Our target is the ACB domain-containing protein from the moss Ceratodon purpureus, or possibly one domain of it. ACB domains are best known for binding acyl-CoA esters.

Target sequence: MGLEDESQKMSPAVVETKEIPDSVNHADKLEEEFQKAVQEAKDIPDSIDHMDKLTLYGLFKTATVGKCNIEDPGMLNITANAKYRAWKLFEGKTKDEAKAEYITKITQIREDL

Against it we set a minibinder, a small helical protein of 70 residues, and this is our first baseline.

Starting binder sequence: QSKRTHEQLVLEALFLLAEVAKELGGSSKEVYEIFRIIQILARNPNNASSRRALRRIIRILRRIIRRLRQ

Computed backbone of the complex, before any changes:
Amino acid sequence: MGLEDESQKMSPAVVETKEIPDSVNHADKLEEEFQKAVQEAKDIPDSIDHMDKLTLYGLFKTATVGKCNIEDPGMLNITANAKYRAWKLFEGKTKDEAKAEYITKITQIREDL
Amino acid sequence: QSKRTHEQLVLEALFLLAEVAKELGGSSKEVYEIFRIIQILARNPNNASSRRALRRIIRILRRIIRRLRQ
Repeated sequence: MGLEDESQKMSPAVVETKEIPDSVNHADKLEEEFQKAVQEAKDIPDSIDHMDKLTLYGLFKTATVGKCNIEDPGMLNITANAKYRAWKLFEGKTKDEAKAEYITKITQIREDL
Repeated sequence: QSKRTHEQLVLEALFLLAEVAKELGGSSKEVYEIFRIIQILARNPNNASSRRALRRIIRILRRIIRRLRQ
């Protein structure tokens, strides 16, 4: 079931000043790696596969916003419709899952260049 | 290519169509007709004919993009 180690890592006084549970340290590191991947994405050429572009978009929106929070734009705009559907495709993931998958996807794309 | 789900086919078709519209400088009547067809096909996720039509649309759109960029 859970991550039982979190309660066992705490020292009374020192934990409040320096010791952070592993889950918190993981989240900070994940965020750092995610932001690095976002910067690396800027160097990816516009010629990459269209599904990779959509995957990165959907994962990014889920990683930064979470579940899709806009209404279906319908027939008003093709690009808006595609972006909306890309977000909806990945909205079931947690923010942390989307961040991890975004990092992996950026790495895979850069290795294939 | 990995086997793509119905929703992935819809997304790819829409993204390619948006690229065609961009290369043409805007959305024409023909582009909007394809958009409407894709939306109809999107409502039929369990239909093999719909997936086959989406794959055909994707092939056509990729060919058009290649020609427009040459």

Now the site. On the target, it is mostly helix: one stretch runs through H50, M51, L54 and T55, and another from I78 through N81, A82, R85 and A86 to L89 and F90. Loop residues D72, M75, L76 and K93 lie at the margins. So we have a greasy strip with a few charges around it.

On the binder, two helices do the work. Helix 1 lays L11 against the target's R85, A86 and L89, and F15 against H50, K53 and L54, while E7 forms a salt bridge with R85. Helix 2 brings Y32 and F35 to the loop around M75.

Every structure and every verdict here is computed; nobody has measured binding. Each variant is compared with the baseline, the best design so far, and a mutation is kept only if the variant replaces it.

## Variant 1: E7R and F15N

The first variant carries two mutations on helix 1, E7R and F15N. Computed binding goes down sharply, and the baseline stays. In the baseline, E7 pairs with the target's R85 and F15 covers H50, K53 and L54. In the variant, neither new side chain has a reliably modelled place on the target. Losing an acid beside R85 and a large greasy ring together may explain the drop, but the pair can't be split.

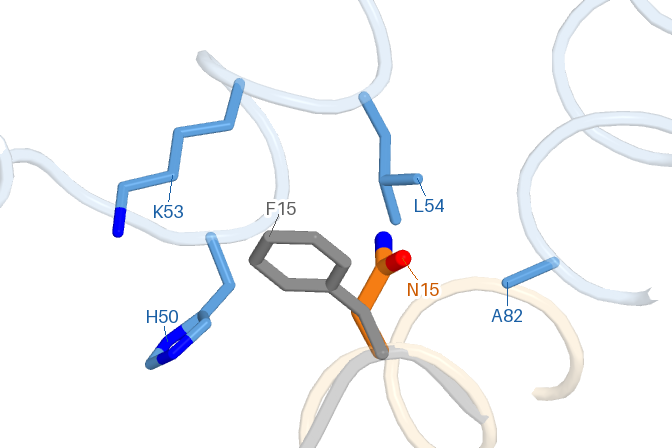
F15N, with the variant laid onto the earlier design's pose, near target residues H50, K53, L54 and A82; old side chain gray, new one orange, target blue. In every panel, a dashed line is a polar contact in that particular model; the text follows the consensus of the predictions, so the two can differ.

## Variant 2: L11Q and V31T

Next come L11Q on helix 1 and V31T on helix 2. The variant is predicted to be a much weaker binder, so neither mutation is kept. L11 sits mid-interface against the target's R85, A86 and L89; V31 only grazes I78. Both replacements are more polar, and the model no longer settles on a dependable interface. Polar glutamine in a greasy spot is a likely contributor, though V31T came along with it.

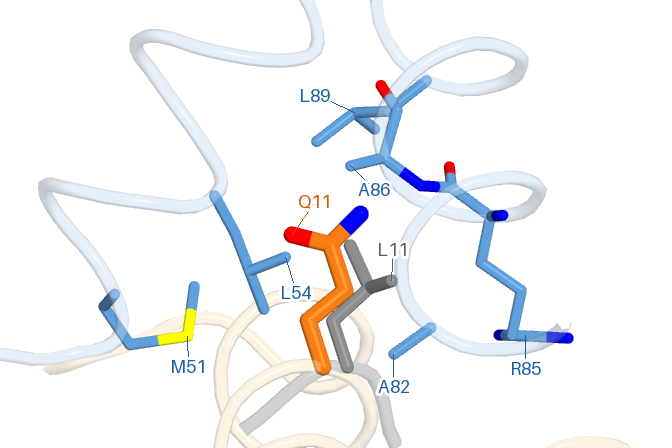
L11Q beside target residues M51, L54, A82, R85, A86 and L89.

## Variant 3: L11F

Here L11F stands alone. The modelled interaction gets much weaker, and the baseline holds. This time the greasy character is kept, yet the contacts with R85, A86 and L89 can't be modelled with any confidence. Leucine and phenylalanine differ in size and shape, so my inference is that the ring fits poorly here.

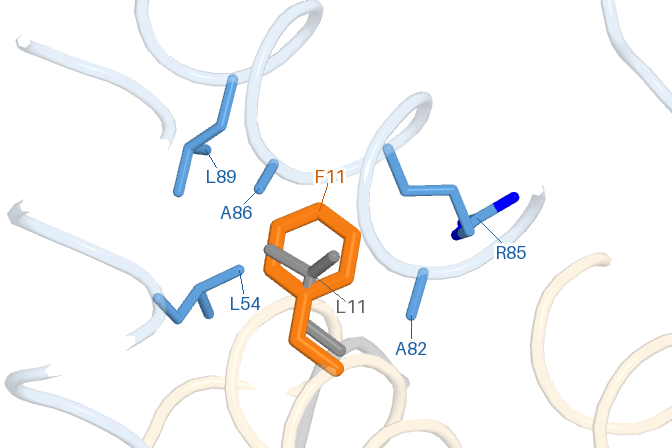
L11F beside target residues L54, A82, R85, A86 and L89.

## Variant 4: L14Y

L14Y sits one helical turn further along. It is predicted to diminish binding, plainly but less drastically than the variants before it, and is not kept. L14 rests on the target's A82. Y14 leaves A82 for R85, and around it E7 loses its salt bridge with R85, V10 its contact with R85, and F15 its contact with K53. Perhaps the bulkier side chain crowds the space around R85.

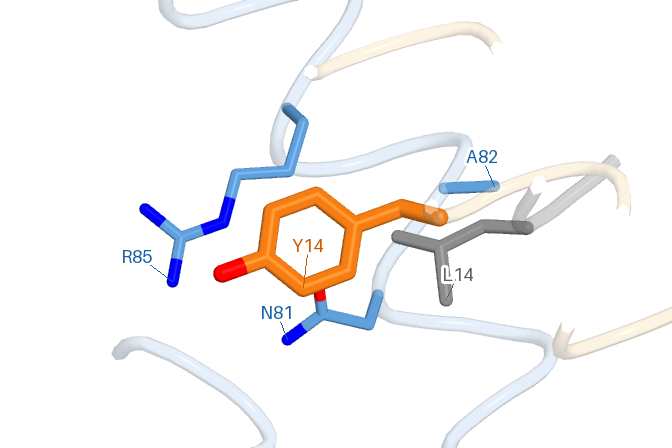
L14Y beside target residues N81, A82 and R85.

## Variant 5: R4K and L17Y

Now R4K, in the loop before helix 1, joins L17Y within it. Computed binding drops a long way, and the baseline is unchanged. R4 makes a salt bridge with the target's D49 and touches M51; L17 lies against I78. Neither replacement has a trustworthy position. Lysine keeps the positive charge, whereas tyrosine adds bulk and a polar group, so L17Y is the larger chemical change, but the variant doesn't show which mutation matters.

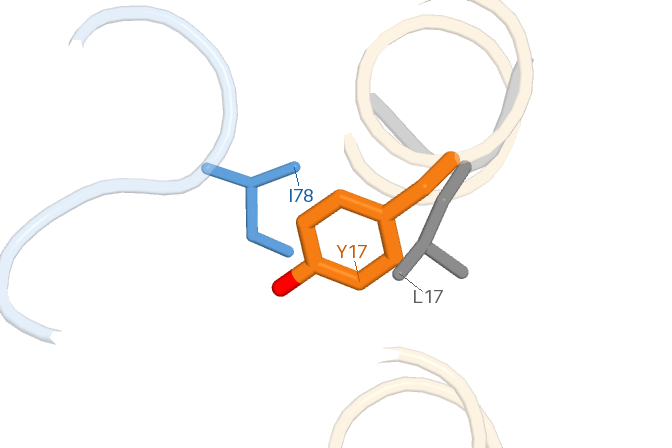
L17Y, with the variant laid onto the earlier design's pose, near target residue I78.

## Variant 6: F35W

We move to helix 2 with F35W. This variant is expected to be a far weaker binder, and phenylalanine remains. F35 touches M75, N77, I78 and N81, a mixture of greasy and polar neighbours. With tryptophan, no firm set of contacts survives. The extra size may simply be too much for this spot.

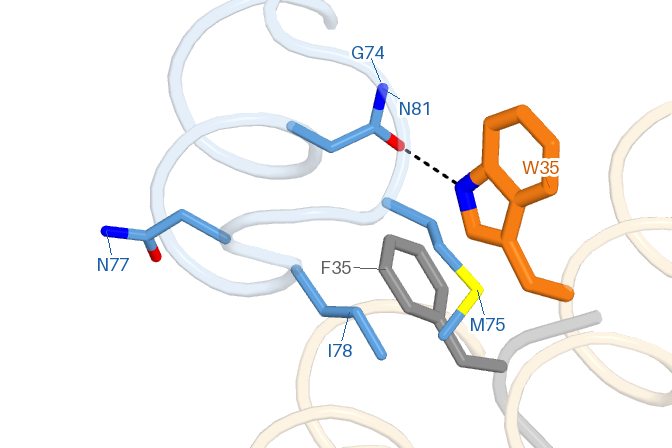
F35W beside target residues G74, M75, N77, I78 and N81.

## Variant 7: F35N

At the same position, we try F35N. Computed binding goes up, and this variant becomes the baseline. N35 gives up much of the ring's contact but still meets I78, and its side chain hydrogen-bonds to the backbone of M75. Elsewhere, L11 gains A82, while Y32 loses its hydrogen bond to the backbone of L76. A smaller, polar side chain plausibly suits these mixed surroundings better than a large ring.

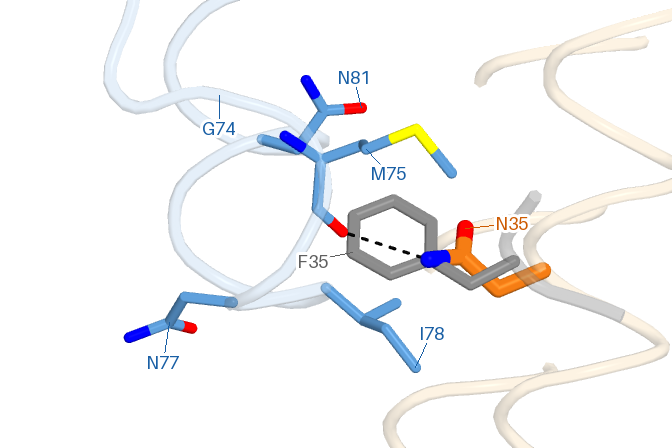
F35N beside target residues G74, M75, N77, I78 and N81.

## Variant 8: A18I and A42D

This variant pairs A18I on helix 1 with A42D on helix 2. Together they are predicted to boost binding, and both are carried forward. I18 touches the same residues as A18 did, I78 and T79, but with a larger greasy side chain. D42 turns a slight brush with R85 into a salt bridge, opposite charges meeting. L11 also gains L54 and loses M51, while F15 gains A82 and A86. Both mutations make chemical sense, and the gain can't be divided between them.

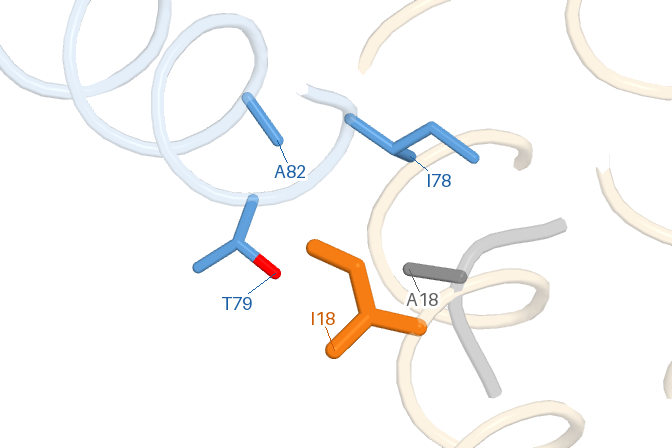
A18I beside target residues I78, T79 and A82.

## Variant 9: E7R and A21V

E7R returns, now with A21V. The modelled interaction becomes much weaker, so both are dropped. E7 still holds its salt bridge with R85 in the baseline, and arginine would put positive charge near positive charge. A21 has no steady contact with the target to lose. Like charges are a tempting explanation, but the variant has no dependable pose to confirm it, and A21V isn't tested alone.

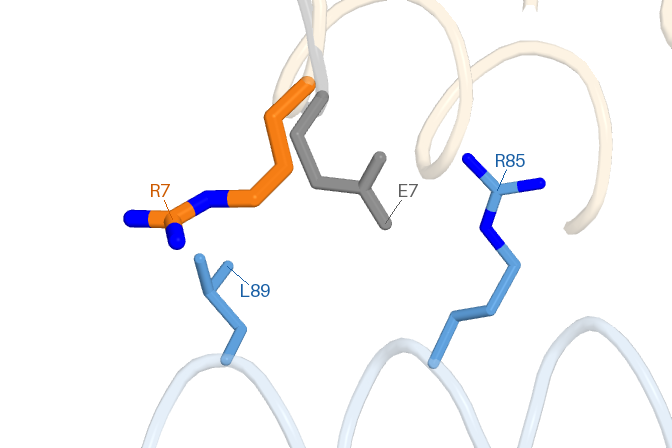
E7R, with the variant laid onto the earlier design's pose, near target residues R85 and L89.

## Variant 10: E7R and F15G

E7R appears once more, this time beside F15G. Now the variant is predicted to be a stronger binder, and it becomes the new baseline. The whole pose shifts. R7 hydrogen-bonds to the backbone of L89 and lies along L89 and F90, though it also sits near the like-charged K93. F15 had covered H50, K53, L54, A82 and A86; G15 only skims H50, M51 and L54. V10 gains L89, L11 gains F90 and L14 gains R85, while L11 loses A82 and R85 and R4 loses M51. Removing the bulky ring may let the helix settle differently, but the two mutations arrive together and share the credit.

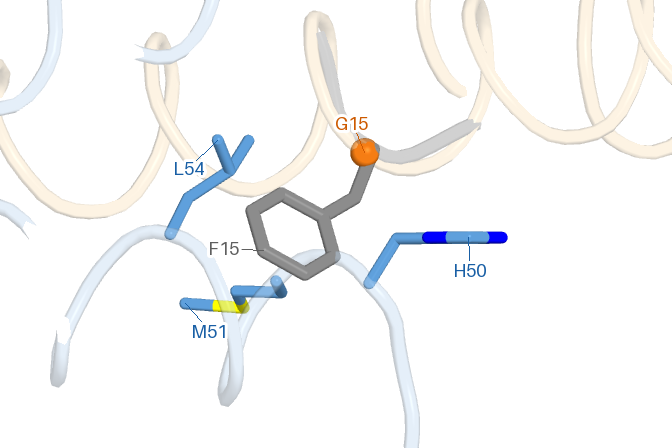
F15G near target residues H50, M51 and L54, with the old binder laid onto the new pose.

## Variant 11: L14F

Back to position 14, with L14F. Computed binding hardly moves, and the baseline keeps its leucine. Both side chains touch A82 and R85, so one greasy group stands in for another. Around it, K22 gains a hydrogen bond to H50, and E19 touches H50 but comes close to the like-charged D49. R36 loses M75, and D42 loses its salt bridge with R85. These changes may roughly cancel.

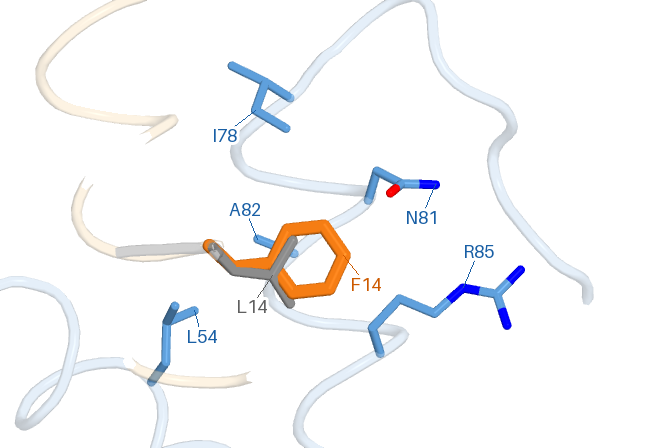
L14F beside target residues L54, I78, N81, A82 and R85.

## Variant 12: Y32W

On helix 2, we swap one aromatic for another with Y32W. Predicted binding is about level, and tyrosine stays. Before and after, the ring rests on the target's M75, a greasy, flexible partner that either can cover. The only listed loss is R36's contact with M75.

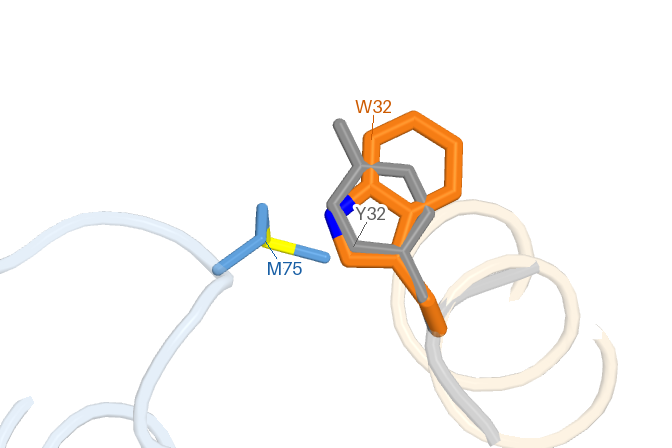
Y32W beside target residue M75.

## Variant 13: G15K

At position 15, glycine becomes lysine: G15K. The variant is predicted to bind much more weakly, and glycine stays. On paper, lysine looks helpful: it touches D49, H50 and M51 and forms a salt bridge with D49, and Q39 gains a hydrogen bond to D72. But L11 loses L54, E12 loses M51, and E19 comes near D49, acid beside acid. Lysine's bulk may disturb its neighbours by more than one salt bridge repays.

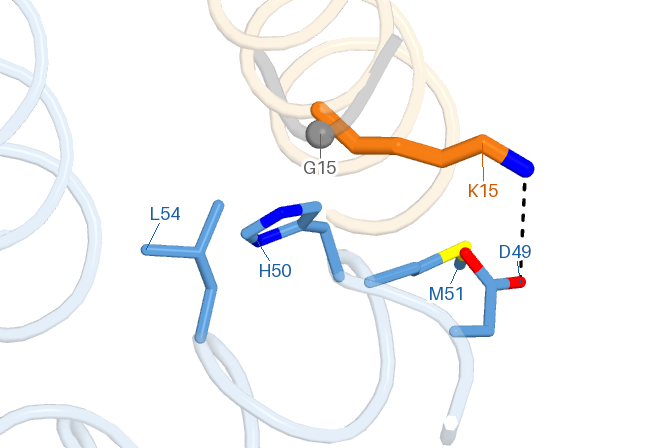
G15K beside target residues D49, H50, M51 and L54.

## Variant 14: A21L

Next is A21L on helix 1. The modelled interaction is essentially unchanged, and the baseline stands. A21 has no steady contact, whereas L21 reaches I78, greasy against greasy. At the same time, R36 loses M75. The new contact brings no predicted advantage.

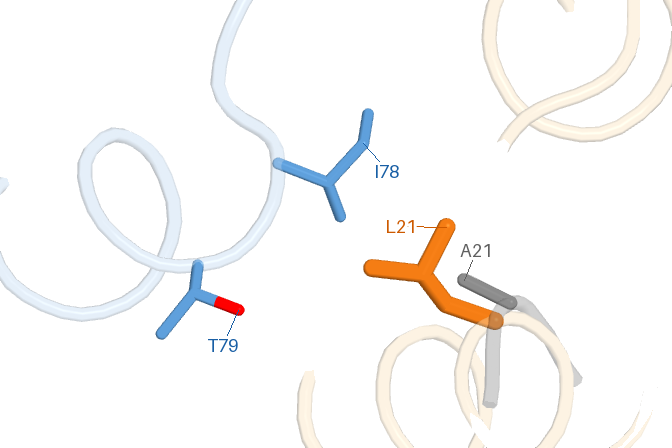
A21L beside target residues I78 and T79.

## Variant 15: R4Q and E19A

R4Q and E19A each remove a charge. Computed binding stays about where it was, and neither is kept. Since the pose shift, position 4 has had no steady contact, and glutamine finds none either. Position 19 only brushes H50, before and after. R7 loses its hydrogen bond to the backbone of L89, at no clear predicted cost. With so little contact at either site, a flat result is unsurprising.

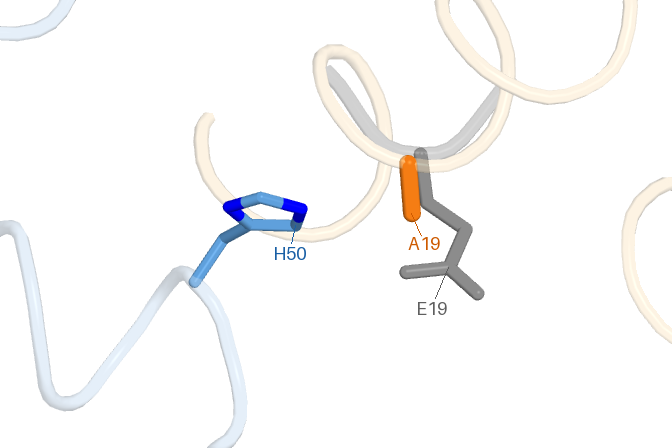
E19A beside target residue H50.

## Variant 16: E12Y and G15N

This variant combines E12Y with G15N. It is predicted to diminish binding, and the baseline remains. Y12 keeps M51 and adds H50; N15 touches K53 and L54, where glycine hardly reached. L11 gains T55 and I18 gains I78. Against that, R7 loses its hydrogen bond to the backbone of L89, along with its closeness to K93, and V10 loses L89. Added bulk may pull the helix away from L89, but which mutation does so is unresolved.

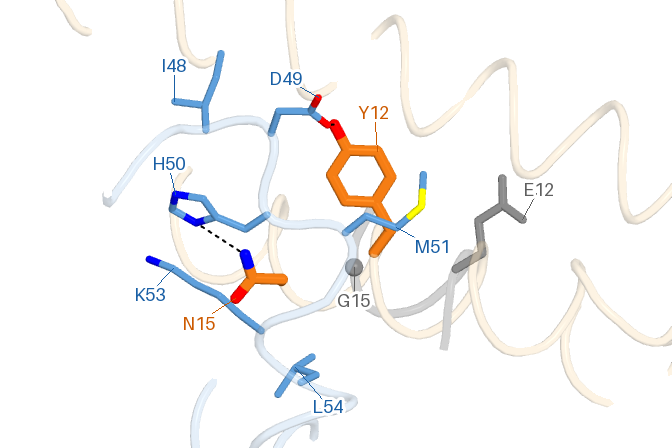
E12Y and G15N beside target residues I48, D49, H50, M51, K53 and L54.

## Variant 17: E12W and I18T

E12W now comes with I18T. Computed binding goes down, and both mutations are set aside. W12 still covers M51, as E12 does. I18 touches H50, L54 and A82, while the smaller, more polar T18 meets only T79. E19 gains H50 and A21 gains I78, but R7 loses its hydrogen bond to the backbone of L89. The lost greasy contact at 18 is a reasonable suspect, not an isolated cause.

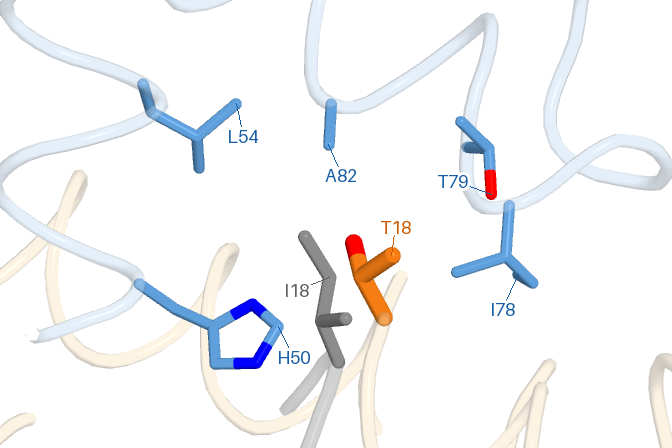
I18T beside target residues H50, L54, I78, T79 and A82.

## Variant 18: R7E and S27A

Here R7E reverses the charge at position 7, alongside S27A in the loop. Predicted binding is about the same, and the baseline is retained. R7 had its hydrogen bond to the backbone of L89 and its contacts with L89 and F90; E7 only grazes L89. D42 loses its salt bridge with R85 and R36 loses M75, while E19 gains a hydrogen bond to H50. S27A changes little, keeping a light touch on I78 but not L76. The listed losses look larger than the outcome, and the contacts don't explain why.

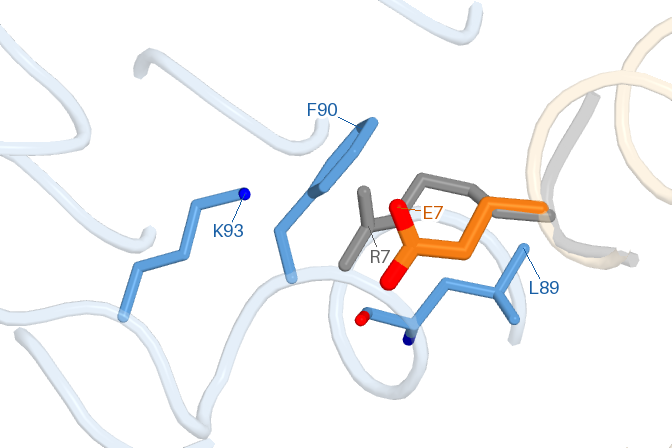
R7E beside target residues L89, F90 and K93.

## The design we end with

The overall best is the variant with E7R and F15G, built on F35N, A18I and A42D. It is predicted to be a far stronger binder than the starting design.

Final binder sequence: QSKRTHRQLVLEALGLLIEVAKELGGSSKEVYEINRIIQILDRNPNNASSRRALRRIIRILRRIIRRLRQ

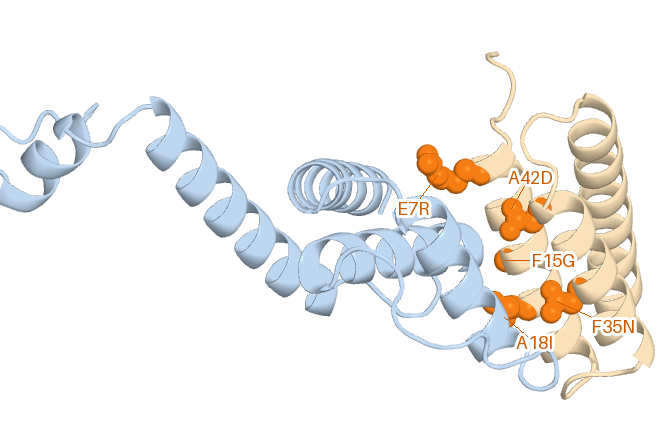
The whole final complex, with the target pale blue, the binder pale orange, and the side chains that differ from the start shown as orange spheres.

## What this target wants from a binder

The predictions favor a greasy helix 1 over the target's L54, A82, A86, L89 and F90. Keep leucine at 11: phenylalanine alone sharply weakens the modelled interaction, and glutamine does so alongside V31T. Position 14 also wants a greasy side chain; phenylalanine matches leucine in the later pose, while tyrosine fell short in the earlier one. Isoleucine at 18 looks suitable, though it was never tested alone.

Position 15 favors glycine in the final pose. Lysine there costs a great deal despite its salt bridge, and asparagine loses ground in company with E12Y. At 12, glutamate is the safer choice, since both aromatic replacements came in weaker pairs.

On helix 2, choose asparagine at 35 over phenylalanine or tryptophan, and an aromatic at 32 to cover M75. Aspartate at 42 suits the positive charge of R85, but its salt bridge can vanish from the model without a clear penalty. Charge at 7 depends on context: arginine appears in both failed and improved pairs, and glutamate is about equal in the final pose.

Above all, avoid bulk where the helices sit close, and don't count contacts as if each were a gain. Here, a new salt bridge can accompany a large predicted loss, and a smaller side chain can accompany a better design.